Reading a nanobody interface with a HigA family antidote protein

The starting design is a 121-residue nanobody set against an addiction module antidote protein of the HigA family, from an unclassified Hyphomicrobium. All structures and outcomes here are computed, and none is measured in an assay. Numbering runs sequentially along each chain, with no antibody scheme.

Target: MAMYKSLDGSDAAPLHPGEILRVDILPNLAMTPAELASHLGVPRAALDGLLSERSGITPNLAQRLGLVLGHGAHHWLALQMHYDLWKATEIQPDDIRPISWSRRSRTAHTGHTSAPAQ

Starting design: QVQLVESGGGLVQAGGSLRLSCAASGFTNEIIRVRWYRQAPGKEREWVAAINWKTGRTYYADSVKGRFTISRDNAKNTVYLQMNSLKPEDTAVYYCNVIVRVALLFLVGYWGQGTQVTVSA

Structure prediction before any mutation:
């Protein structure tokens, strides 16, 4: 599996949630991946996909992880969100600019109504 | 300000040795582990070695076992990769990767800029 394309090296990159579960959590559970898959109620192959970083944490899997391992579904899904957002930065277009959210009258010269509230 | 500086790369003949260094500074978060990766032209970056910061345990890819040794100097926040019996297939850019905890479940890795290792036949 490709780790990163960033060669500039200075920015922090989130670990894939599968690595965190495989390296930092599962060894402390005193159980096998098969036993964990059983507790989660998922096929062993689905858990293996996550542990090998071939797949991510879906919202449904985050709920199962939160119920079985604690820390809440939101924290498990947030691990995936951070990783996905970081991965997305590898393909950002150069020409995307912010817009103004405020709707104002057309010009000060003619005066007009403001934009809808956000 | 976090900085990672790899050094020690260069050109060496097959069978030779090099020692890479990764100097880490500016880290305020708990360091969990440090890893070396390498990337040859046209290939994906691959894991080479790792050291667990707390326990000092070391781990190696099969392709480098017995030839490479990862070590640390905690006083200097520096990690080394001693590379012996080098082969042309070890030619790559070598990257240091420092993994830290930013929250209970949340780990992030910092990457160095890389150092070129070239092993001639």

The binder makes most of its contacts through CDR3. Its V108, G109 and Y110 lie along the target strand A12 to P14, while G109 and L107 form backbone hydrogen bonds with target A13 and L15. Binder residues L104 to F106 cover a patch that includes target H71, W76, L79 and H82. From CDR1, R33 and R35 reach the acidic side chains of the target helix carrying E19 and D24. This design is the current lead.

Design 1 makes the change I32P in CDR1, where the isoleucine only grazes target D24. What is the predicted verdict: tighter, looser or the same binding?

Prediction: looser. Proline grazes D24 too, so the contacts do not explain the loss. Its ring restricts the backbone and may disturb the shape of CDR1.

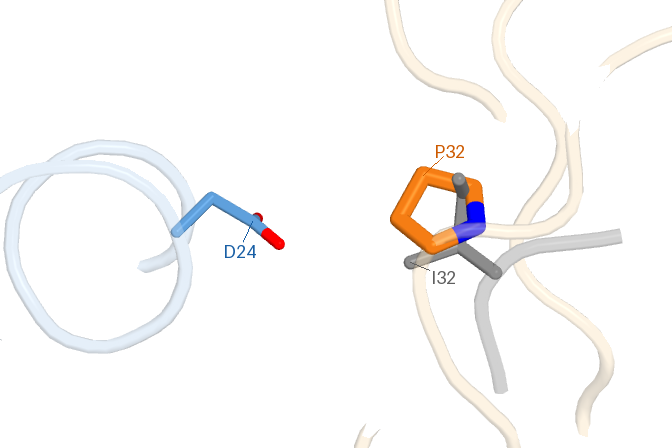
I32P beside target D24, with the old side chain in gray, the new one in orange and target residues in blue. In every panel, a dashed line is a polar contact in that particular model; the text counts only contacts that most of the models share.

Design 2 makes R35K, replacing a CDR1 arginine that forms a salt bridge with target E19. Is it expected to enhance or reduce affinity?

Prediction: neither. Lysine keeps the salt bridge, suggesting that either positive side chain serves. The lead keeps R35.

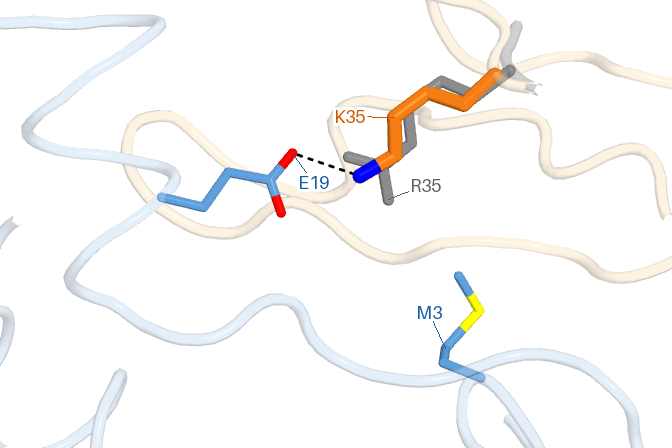
R35K with target M3 and E19.

Design 3 makes L107E in CDR3. Besides its backbone bond to target L15, the leucine rests against L15, I20 and D24. Is tighter or looser binding predicted?

Prediction: much looser. The backbone bond and the I20 contact survive, and binder L105 gains target H75, but the glutamate loses its packing against L15 and sits close to D24. A negative charge in a largely hydrophobic site, beside another negative charge, is the likely cost.

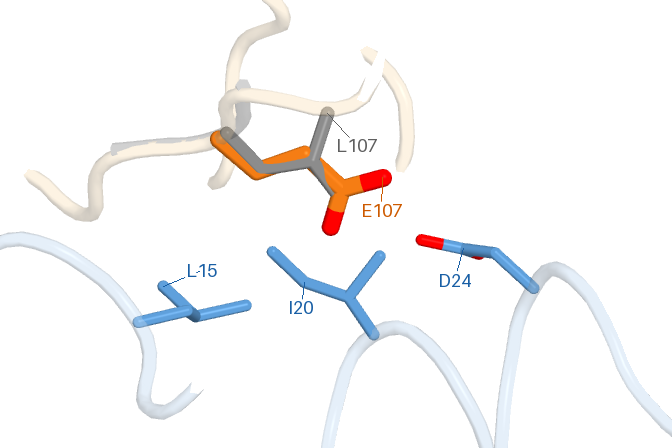
L107E with target L15, I20 and D24.

Design 4 makes L107F, putting an aromatic ring where leucine meets target L15, I20 and D24. Does the predicted binding come out tighter, looser or the same?

Prediction: looser. Phenylalanine keeps the same partners, but its neighbours shift: binder L105 trades target L79 for I25 and H75, and L104 gains a backbone hydrogen bond to H75. The larger ring probably fits only by displacing the loop.

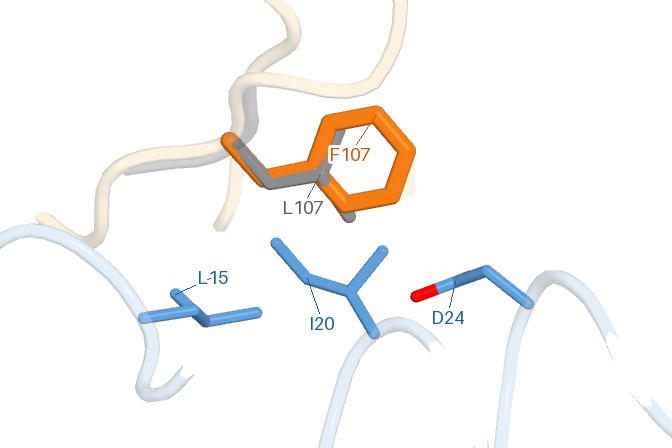
L107F with target L15, I20 and D24.

Design 5 makes L105I in CDR3, where leucine lies against target H71, W76 and L79. Should we expect it to enhance or reduce affinity?

Prediction: neither. Isoleucine keeps those contacts and adds H75. The patch seems to accept either shape of aliphatic side chain, and L105 stays.

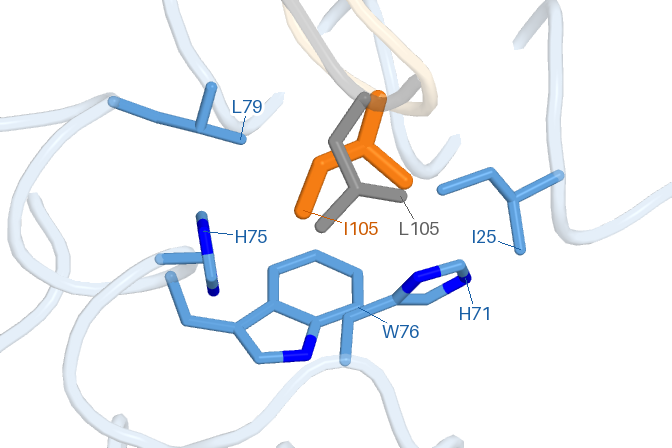
L105I with target I25, H71, H75, W76 and L79.

Design 6 makes F106Y, adding a hydroxyl to the CDR3 ring that contacts target P14, L79 and H82. Is the modelled binding tighter or looser?

Prediction: neither, really. Tyrosine meets the same residues, so the ring probably does the work while the hydroxyl adds little. F106 stays.

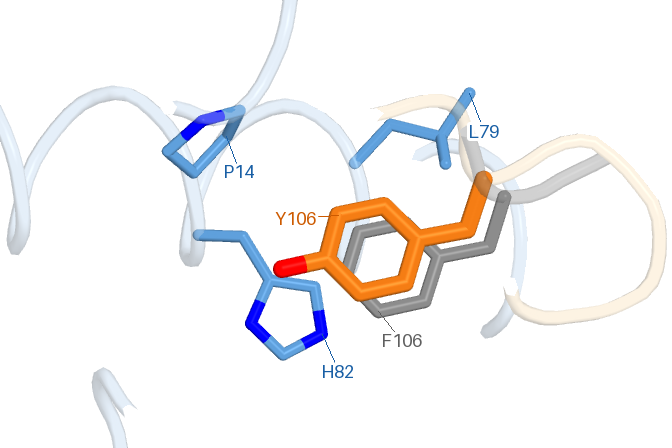
F106Y with target P14, L79 and H82.

Design 7 makes L104E in CDR3, where leucine touches only target H71. What is the computed verdict: tighter, looser or the same?

Prediction: tighter. Glutamate also lies against H71 and forms no new bond, so the contacts leave the gain unexplained. L104E is carried forward in the current lead.

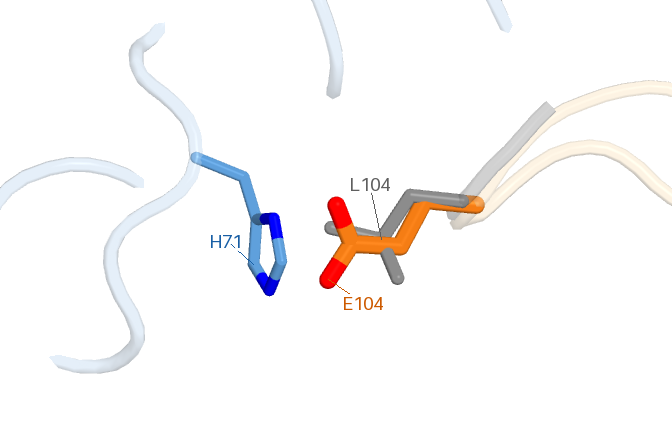
L104E beside target H71.

Design 8 makes R33W in CDR1. The arginine forms salt bridges with target E19 and D24 and leans on V23. Is the change expected to enhance or reduce affinity?

Prediction: it is expected to enhance it. Tryptophan gives up the salt bridges, but lies against V23 and hydrogen bonds to its backbone. Binder R101 now pairs with D24, and L105 gains H75. The ring probably suits the nonpolar valine, while R101 may make up for the lost charge pairing. The current lead now carries R33W+L104E.

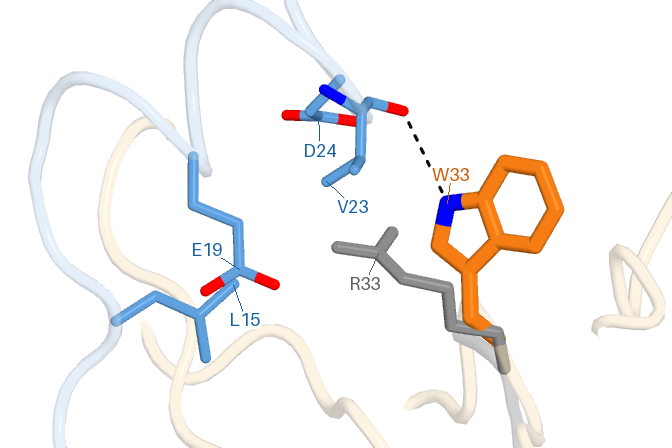
R33W with target L15, E19, V23 and D24.

Design 9 makes W33D, replacing the tryptophan that covers target V23 and bonds to its backbone. Is tighter or looser binding predicted?

Prediction: looser. Aspartate loses the hydrogen bond and hardly reaches V23. It is probably too short, and its charge is a poor match for a helix bearing E19 and D24.

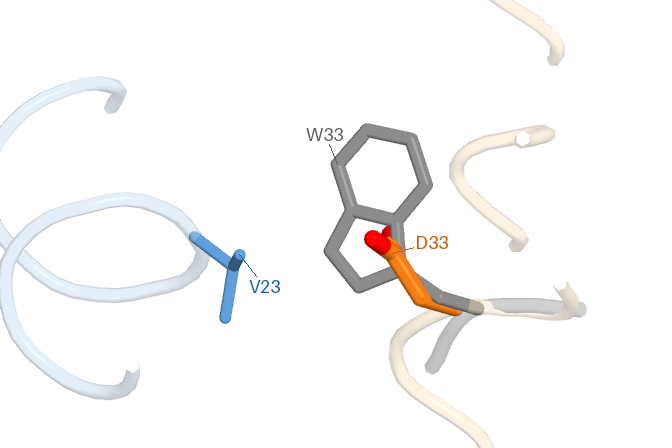
W33D beside target V23.

Design 10 makes L107S, putting a small polar residue where leucine contacts target L15, I20 and D24. Is the predicted binding tighter, looser or the same?

Prediction: much looser. Serine hydrogen bonds to D24, but loses both the packing and the backbone bond to L15. Binder L105 also slips from target L79 toward I25. The new polar bond apparently cannot repay leaving this site unfilled.

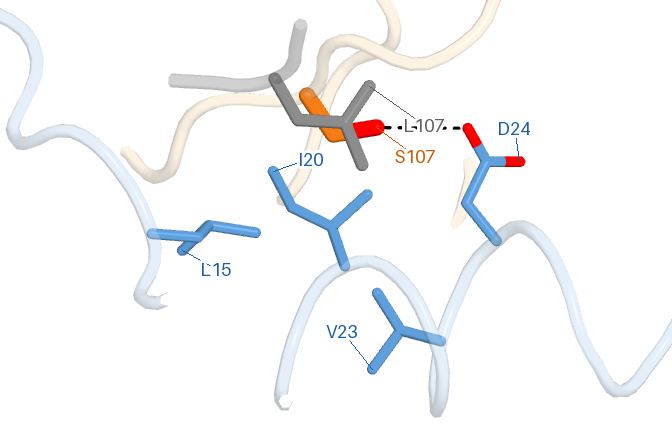
L107S with target L15, I20, V23 and D24.

Design 11 makes E104M, exchanging the glutamate against target H71 for an uncharged side chain. Is it expected to enhance or reduce affinity?

Prediction: neither. Methionine keeps the H71 contact, so negative charge is unlikely to explain the earlier gain. Both residues are longer than leucine and unbranched near the backbone, which may be what matters. E104 stays.

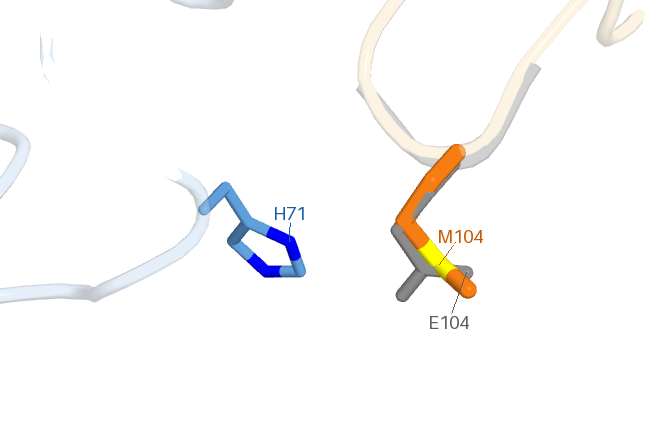
E104M beside target H71.

Design 12 makes Y110E in CDR3, where the tyrosine rests on target A12. Is the computed binding tighter or looser?

Prediction: looser. Glutamate still touches A12 and even hydrogen bonds to its backbone. Losing the broad ring, or bringing a negative charge toward target D11, may outweigh that bond.

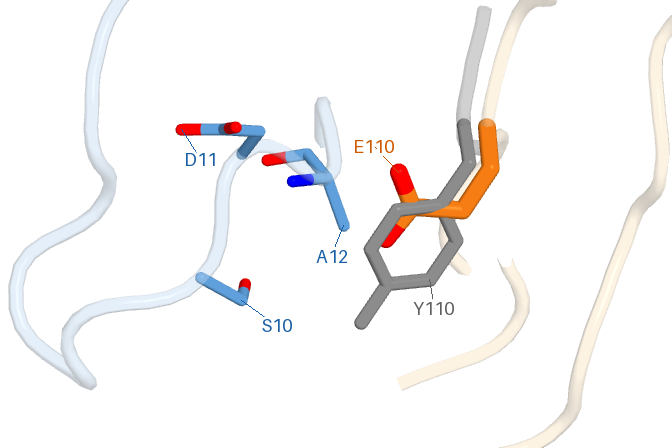
Y110E with target S10, D11 and A12.

Design 13 makes L107F, this time in the lead carrying R33W+L104E, where leucine still meets target L15, I20 and D24. What is the predicted verdict: tighter, looser or the same?

Prediction: much looser. The ring again keeps the leucine's partners, but binder R35 now sits near target R22, a like charge. The extra bulk may shift the binder into that repulsion, and it is disfavored in both backgrounds.

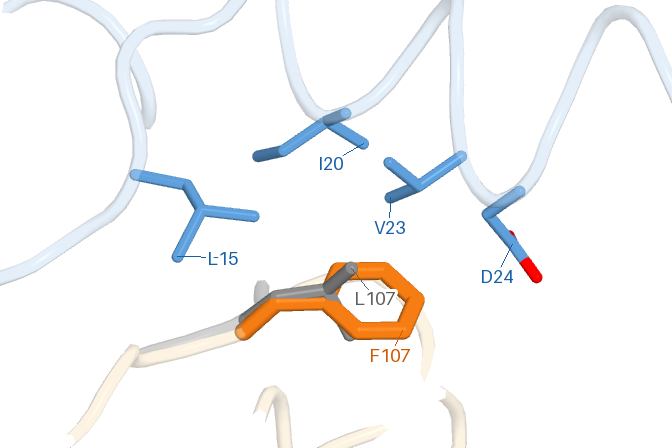
L107F with target L15, I20, V23 and D24.

Design 14 makes L105D, where the leucine now contacts target H71, H75, W76 and L79. Should we expect it to enhance or reduce affinity?

Prediction: it is expected to reduce it. Aspartate keeps H75, and gains A78 and a backbone hydrogen bond to H82, but leaves H71, W76 and L79. Since isoleucine is tolerated, hydrophobic cover of this patch is probably what counts.

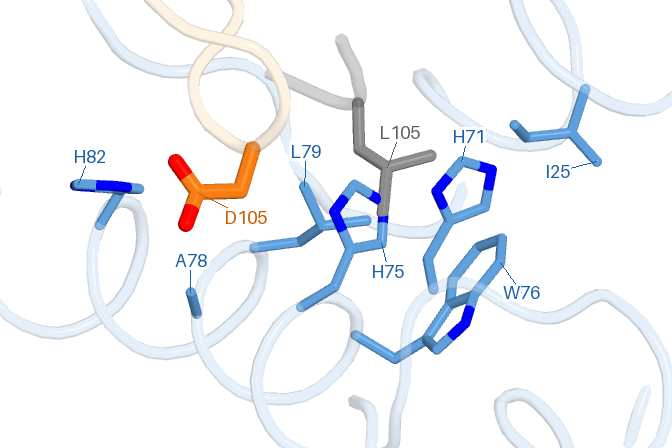
L105D with target I25, H71, H75, W76, A78, L79 and H82.

Design 15 makes F106W, enlarging the ring that sits among target P14, L79 and H82. Is tighter or looser binding predicted?

Prediction: looser. Tryptophan keeps L79 and H82 but loses P14. The site seems shaped for a single ring, as in phenylalanine or tyrosine.

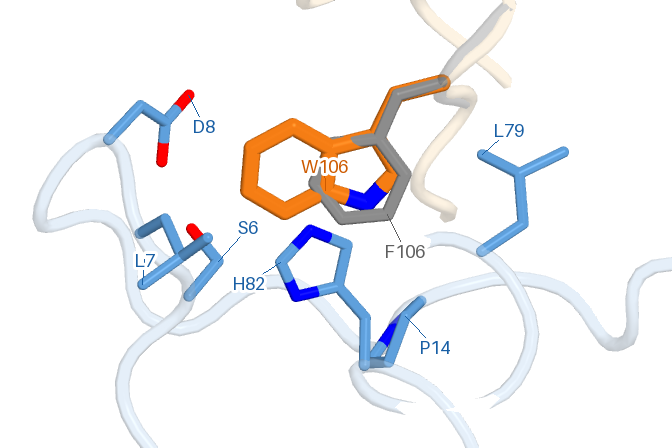
F106W with target S6, L7, D8, P14, L79 and H82.

Design 16 makes I99Y in CDR3, where isoleucine lies against target L15. Is the modelled binding tighter, looser or the same?

Prediction: much looser. The modelled placement of the binder is too uncertain to read contacts from. Tyrosine may simply be too large for the space beside L15.

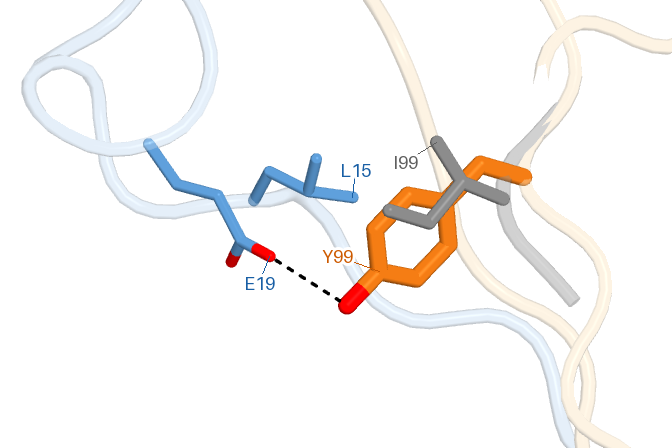
I99Y with target L15 and E19.

The best design overall is R33W+L104E, which has a confidently modelled interface and is predicted to bind much more tightly than the start.

Final design: QVQLVESGGGLVQAGGSLRLSCAASGFTNEIIWVRWYRQAPGKEREWVAAINWKTGRTYYADSVKGRFTISRDNAKNTVYLQMNSLKPEDTAVYYCNVIVRVAELFLVGYWGQGTQVTVSA

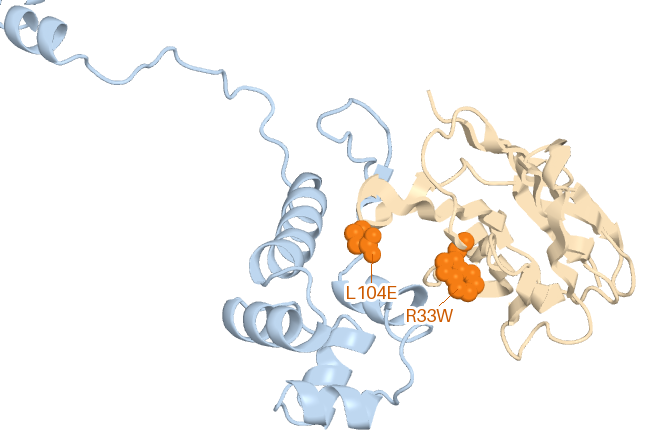
The whole final complex, with the target in pale blue, the binder in pale orange and the side chains that differ from the start as orange spheres.

The predictions favor a binder whose CDR3 forms backbone bonds with target A13 and L15 and fills the nearby hydrophobic sites with closely sized side chains. Binder position 107 wants leucine against target L15 and I20, with acidic, small polar and aromatic replacements all disfavored. Position 99 favors isoleucine over tyrosine, 105 takes leucine or isoleucine, 106 takes phenylalanine or tyrosine, and 110 favors tyrosine over glutamate. At 104, glutamate and methionine do about equally well.

Along the target's acidic helix, the predictions favor tryptophan at binder position 33 against V23 and a positive side chain at 35 for E19, with R101 pairing with D24. They argue against proline at 32, acidic residues at 33, 105, 107 and 110, oversized rings at 99, 106 and 107, and trading hydrophobic packing for an extra hydrogen bond.